# Fitting a nanobody to a winged helix-turn-helix domain

How can one binder suit a surface where small hydrophobic patches sit among charged side chains and exposed backbone? That is the problem posed by this winged helix-turn-helix DNA-binding protein from Streptosporangiaceae.

Target sequence: MTSDGDHPGRHSWTFLSNHAHVLACLDRDPDATMREVAAQVGITLRGVQAIVADLAREGYVHVERQGRRNHYTVLRDRPLRHPLERHASVGGLLGALRPEQAAHRADVG

Starting nanobody (VHH): EVQLVESGGGLVQAGGSLRLSCVASGISVEDSALAWYRQPPGNERDWVATISRRVPLYADSVKGRFTVSRDNAKNTLYLQMNSLEPEDTATYYCWDEVNLIWGQGTLVTVSS

All structures and binding changes here come from computer prediction, not laboratory measurement. Numbering runs sequentially along each chain and follows no antibody scheme.

The target offers a helix bearing A53, A56, R57 and E58, a strand running from H62 to R65, and outlying residues including M34, L75 and R78. Each step mutates the current lead, the best nanobody so far, and is compared with it.

## CDR1 and CDR3 along the helix and strand

Would V98->Y be considered an affinity-maturing change?

Prediction: No, it erodes affinity. The binder's V98, in CDR3, rests against A53 and R57 of the target helix. With tyrosine, the complex cannot be modelled reliably, perhaps because the ring is too large for that spot. The starting design remains the current lead.

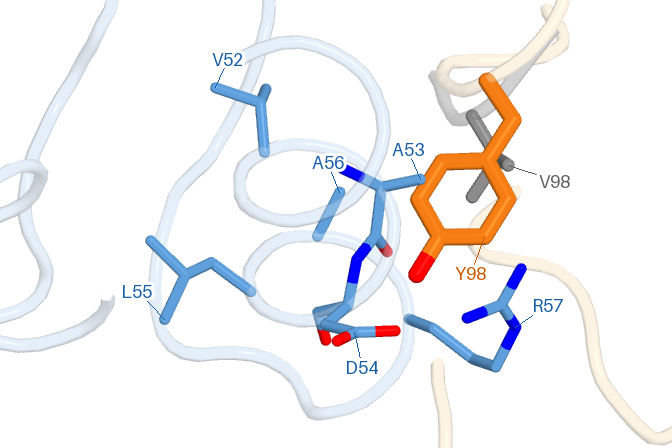
V98->Y overlaid on the earlier pose near target A53, A56 and R57, with the old side chain gray, the new one orange and target residues blue. Dashes in these pictures mark polar contacts in a single prediction; the discussion ignores those that don't recur across predictions.

Could D31->R weaken the interaction with the target?

Prediction: Unlikely; it should stay similar. This CDR1 residue hydrogen-bonds to target R57 through its own backbone, which may explain why reversing its charge is tolerated. Arginine keeps the bond, and binder R53 no longer lies close to the like charge of target R57. With no net gain, D31 stays.

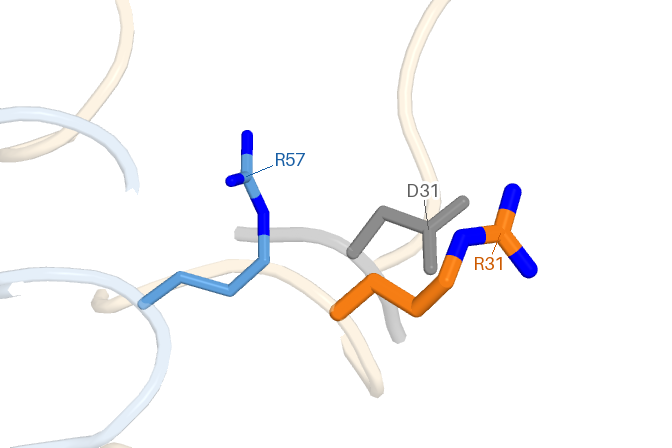
D31->R beside target R57.

What is the expected affinity change for the D31->F + W95->N variant?

Prediction: A decrease. Besides the backbone bond from binder D31 to target R57, this pair affects W95 in CDR3, which hydrogen-bonds to the backbone of target V63 and lies against target R65. Asparagine lacks tryptophan's broad face, but the variant has no dependable placement and neither mutation can be singled out. Both are dropped.

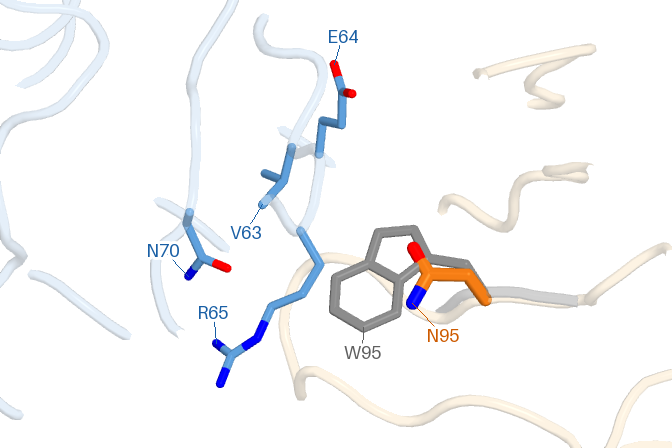
W95->N overlaid on the earlier pose near target V63, E64 and R65.

In short, what is the expected effect of S32->M + E97->K on binding?

Prediction: Diminished binding. The binder's S32 only grazes target R57, while its E97 nestles against target H62 and V63, hydrogen-bonding to the histidine and the valine backbone. Both replacements are longer and may crowd the interface, though the model is too uncertain to show it. Neither is kept.

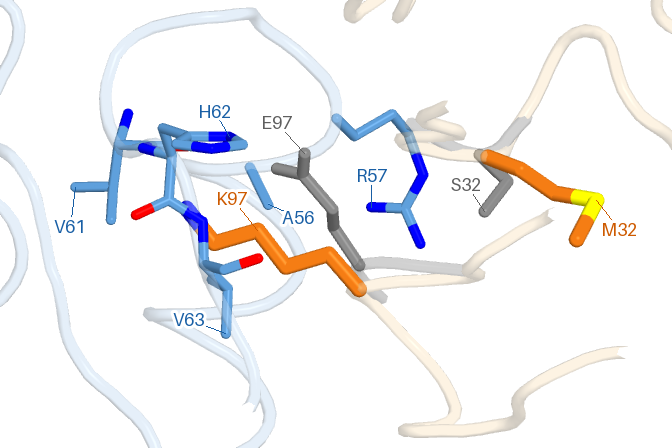
S32->M + E97->K overlaid on the earlier pose near target R57, H62 and V63.

Would V98->A count as affinity maturation?

Prediction: No, affinity falls. Alanine removes the two methyl groups that help the binder's valine reach target A53 and R57. No convincing complex emerges, suggesting that this patch needs some hydrophobic bulk. Valine stays.

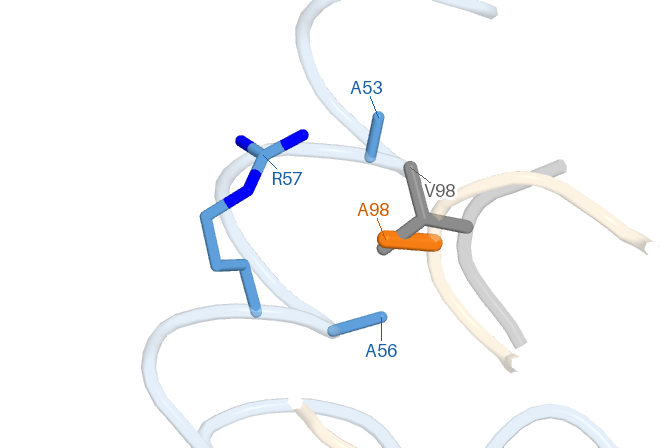
V98->A beside target A53, A56 and R57.

Could R53->W + L100->V weaken the interaction?

Prediction: Yes, it likely does. The binder's R53, in CDR2, lies along target R57 and E58, making a backbone-to-backbone hydrogen bond with the first and a salt bridge with the second. Its L100, in CDR3, merely brushes target V63 and N70. Tryptophan cannot form the salt bridge, a plausible cost, but the mutations come together and their placement is unresolved. The current lead stands.

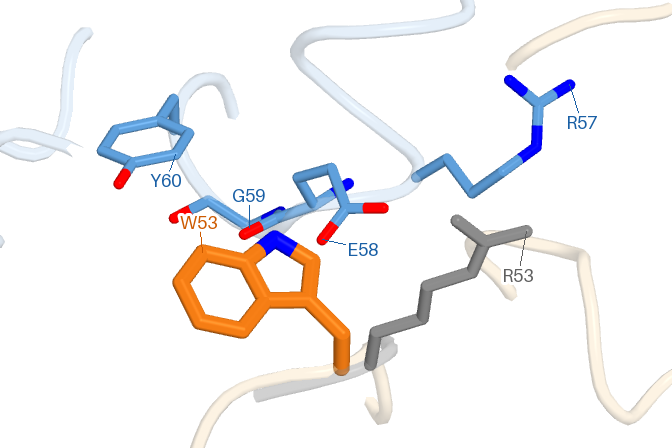
R53->W overlaid on the earlier pose near target R57 and E58.

What affinity change is expected for V98->T?

Prediction: A decrease. Threonine has roughly valine's shape but puts a hydroxyl where the binder meets target A53 and R57. The binding arrangement becomes uncertain, which suggests that nonpolar character matters here as well as size. The mutation is discarded.

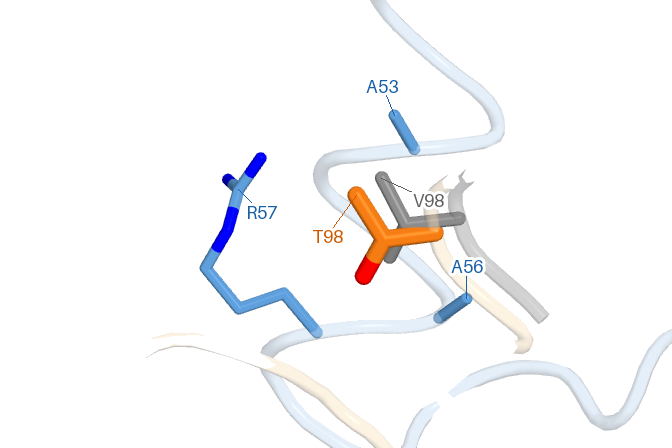
V98->T beside target A53, A56 and R57.

Briefly, how should E97->N affect binding?

Prediction: It should diminish binding. The binder's glutamate hydrogen-bonds to target H62 and the V63 backbone. Asparagine may still take up room against the strand without reproducing those bonds, although the model gives no trustworthy geometry to check. E97 is retained.

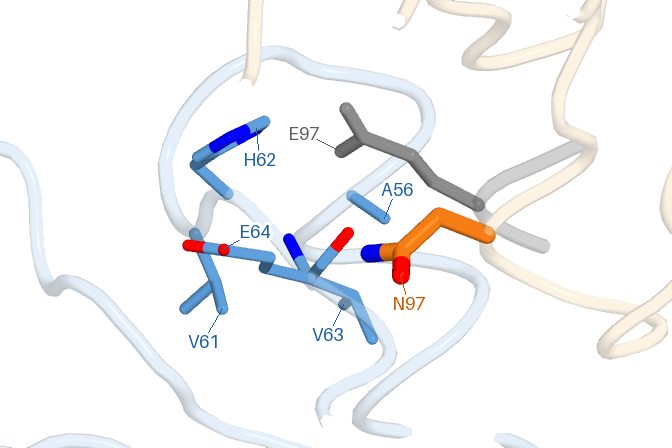
E97->N overlaid on the earlier pose near target H62 and V63.

## Around the end of the helix

Would S52->R + V98->I be an affinity-maturing change?

Prediction: No, it erodes affinity. The binder's S52, in CDR2, skims target A56 through G59, and its V98 meets target A53 and R57. Arginine adds bulk and positive charge near target R57, whereas isoleucine adds just one carbon. The complex is poorly defined and the cause cannot be separated, so both are set aside.

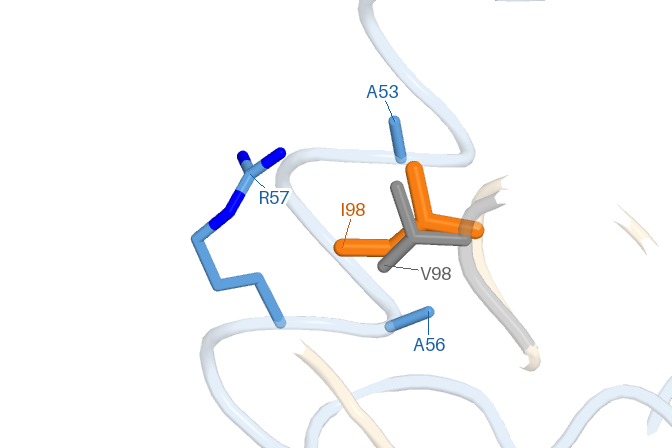
V98->I overlaid on the earlier pose near target A53, A56 and R57.

Could R54->H weaken the interaction with the target?

Prediction: Unlikely; it should strengthen it. The binder's R54, in CDR2, touches target E58 and R78 and hydrogen-bonds to target Y60 and the E58 backbone. However, it also holds a positive charge near target R78 and R81. Histidine, usually neutral, keeps only the contact with R78, so relief from repulsion seems to outweigh the lost bonds. This variant becomes the current lead.

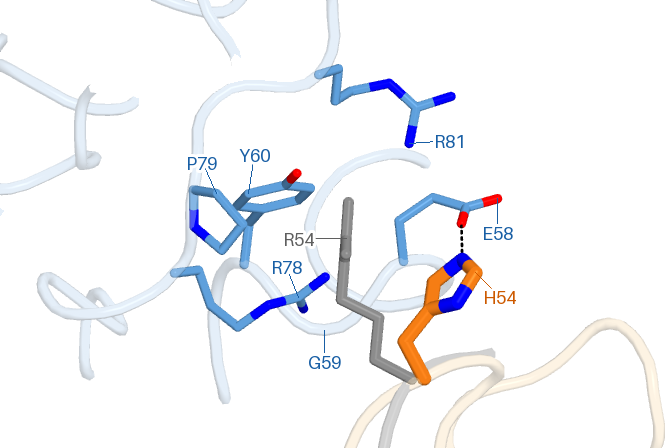
R54->H among target E58, Y60, R78 and R81.

What is the expected affinity change for S32->I + R53->N?

Prediction: A large decrease. Isoleucine enlarges a binder residue that scarcely reaches target R57, and asparagine removes the charge that pairs with target E58. No credible docking remains. The salt bridge is again a suspect, though position 32 could contribute. Neither mutation goes forward.

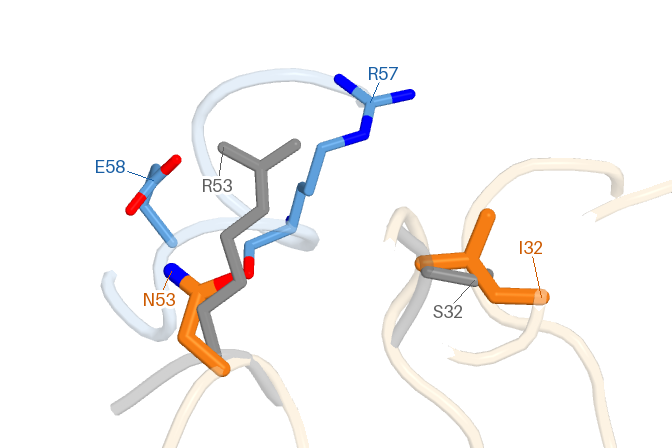
S32->I + R53->N overlaid on the earlier pose near target R57 and E58.

What should D31->G + V98->Y do to binding?

Prediction: Diminish it sharply. Glycine loosens the binder backbone that bonds to target R57, while tyrosine puts a large ring where valine meets target A53 and R57. The model cannot settle on an arrangement. Tyrosine alone is already unfavorable in the starting design, and glycine's share is unknown. The current lead is unchanged.

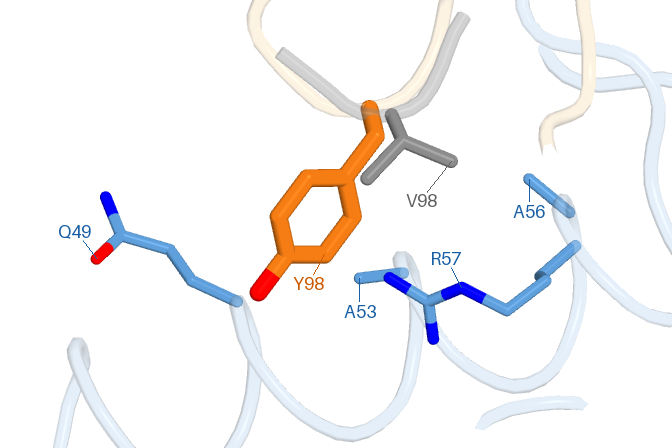
V98->Y overlaid on the earlier pose near target A53, A56 and R57.

Would R53->K be considered affinity-maturing?

Prediction: No, affinity stays about flat. Lysine keeps the contact and salt bridge with target E58 but gives up arginine's interactions with target R57. Meanwhile, binder Y37 gains a hydrogen bond to the target R65 backbone, and binder W47 and V98 reach target E64 and A56, respectively. Positive charge appears to be what this position needs, and R53 stays.

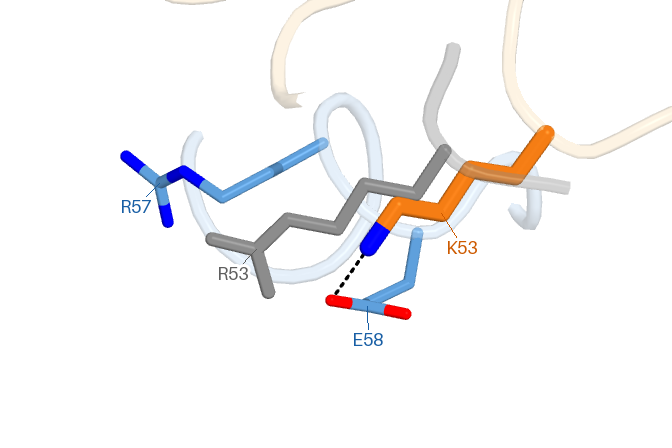
R53->K beside target R57 and E58.

## The strand and the rim of the site

Could V98->I + L100->F weaken the interaction?

Prediction: Unlikely; it should strengthen it. Isoleucine preserves valine's contacts with target A53 and R57. Where leucine only brushes target V63, R65 and N70, phenylalanine reaches target M34, whose flexible, sulfur-bearing side chain suits an aromatic partner. The binder's framework also gains a hydrogen bond from Y37 to the target R65 backbone and a contact between W47 and target E64. Neither mutation is tested alone, so they share the credit and enter the current lead together.

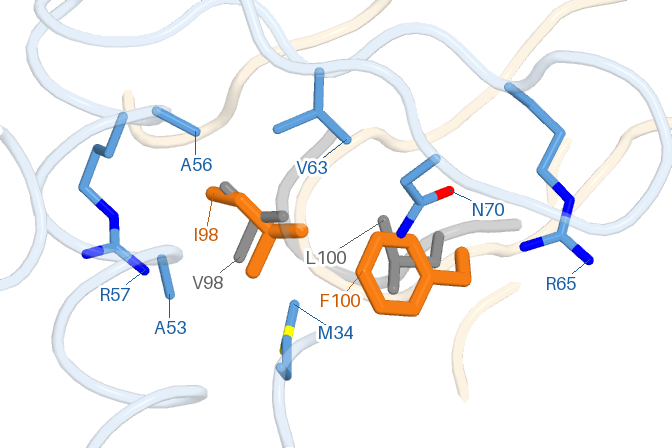
V98->I + L100->F with target M34, A53, R57 and V63.

What affinity change is expected for L57->D?

Prediction: A large decrease. The binder's L57, in CDR2, covers target H62 and L75. Aspartate puts a shorter, charged group against this partly hydrophobic surface, where shedding water is probably costly. The complex is no longer placed with any certainty, and leucine stays.

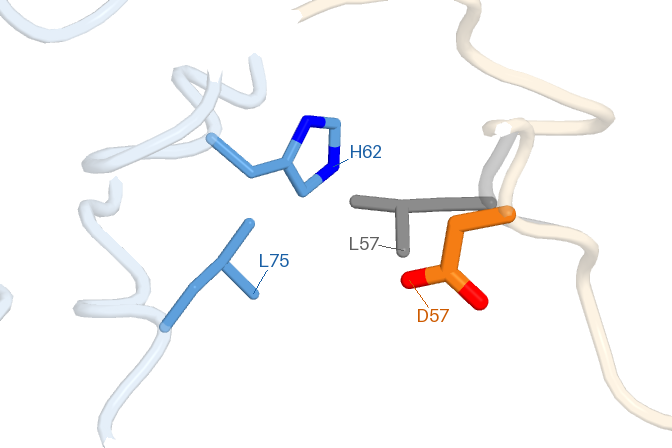
L57->D overlaid on the earlier pose near target H62 and L75.

Put simply, what is the expected effect of D31->Y?

Prediction: Diminished binding. Tyrosine keeps the backbone hydrogen bond to target R57, and binder R53 no longer sits near that arginine's charge. The same pattern is neutral with D31->R, so the contacts do not explain this loss. D31 is retained.

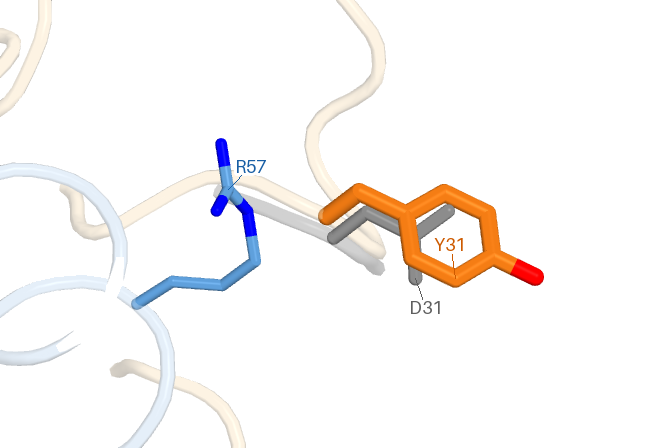
D31->Y beside target R57.

Would E97->L mature affinity?

Prediction: No, it erodes affinity severely. The binder's glutamate touches target V63 and hydrogen-bonds to its backbone and to target H62. Leucine may press branched bulk against those polar groups while offering them no partner, though no reliable structure confirms this. The mutation is dropped.

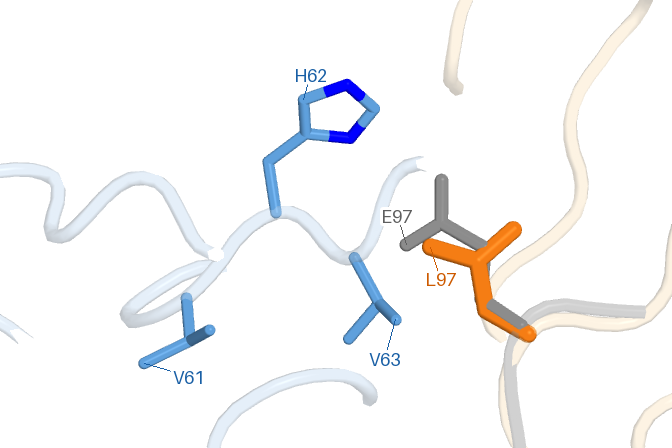
E97->L overlaid on the earlier pose near target H62 and V63.

Could E97->A weaken the interaction with the target?

Prediction: Unlikely; it should strengthen it greatly. Alanine gives up both hydrogen bonds and only grazes target V63. Around it, binder T50 settles against target H62, binder Y37 shifts its contact from target E64 to R65, and the like-charge approach of binder R53 to target R57 disappears. One reading is that space is tight: glutamate partly pays for its bulk with hydrogen bonds, asparagine and leucine do not, and alanine lets the surfaces fit better. This variant becomes the current lead.

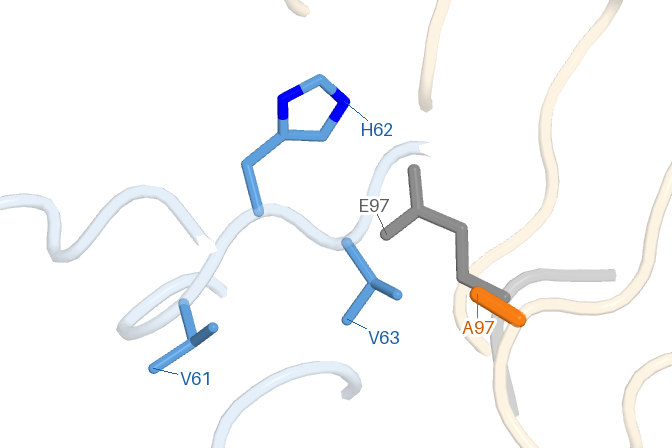
E97->A beside target V61, H62 and V63.

What is the expected affinity change for S52->Q + L57->P?

Prediction: A large decrease. Glutamine turns serine's faint contacts into hydrogen bonds with the backbone of target A56 and V61, but proline loses leucine's hold on target H62. Binder V55 and W95 pick up target H62 and E64, respectively, while binder A33 leaves target A56 and binder R53 loses its backbone bond and packing with target R57. The pair seems to loosen the grip on the helix, and neither is kept.

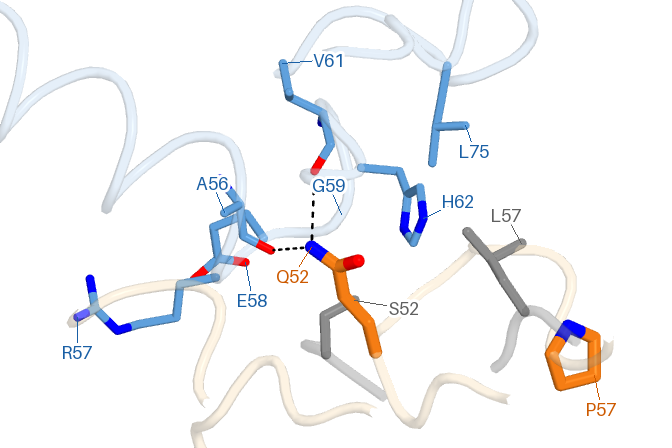
S52->Q + L57->P near target A56, V61, H62 and L75.

## What this target asks of a binder

The best design overall carries R54->H + E97->A + V98->I + L100->F. It is predicted to bind far better than the start, with moderate confidence in the modelled interface.

Final nanobody: EVQLVESGGGLVQAGGSLRLSCVASGISVEDSALAWYRQPPGNERDWVATISRHVPLYADSVKGRFTVSRDNAKNTLYLQMNSLEPEDTATYYCWDAINFIWGQGTLVTVSS

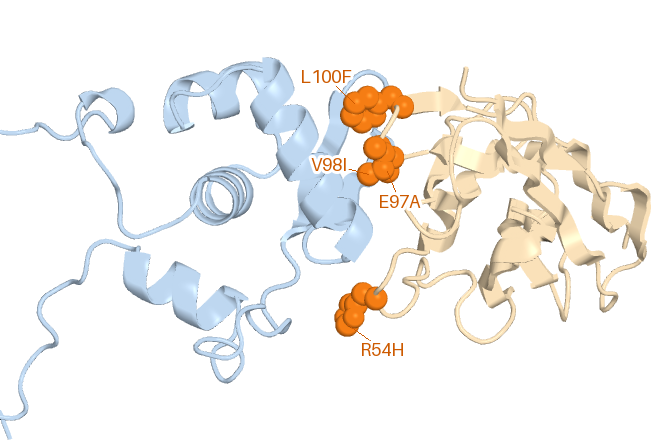
The whole final complex, with the target pale blue, the binder pale orange and side chains that differ from the start as orange spheres.

Along the helix, the predictions favor arginine or lysine at binder position 53 to pair with target E58, and valine or isoleucine at 98 against target A53. Binder A33 meets target A56, and the backbone of D31 bonds to target R57. At position 54, histidine is preferred to arginine beside target R78.

Along the strand, they favor a small alanine at binder position 97 and leucine at 57, with W47, T50 and L57 gathered around target H62, and Y37, W95 and W102 against target R65. Phenylalanine at 100, favored together with I98, extends the interface to target M34.

They argue against asparagine or leucine at binder position 97, aspartate at 57, tyrosine at 31, and alanine, threonine or tyrosine at 98. Larger residues at 32 and 52 appear only in unfavorable pairs, so that warning is less certain. Across this site, modelled binding seems to depend more on fit and charge placement than on added hydrogen bonds.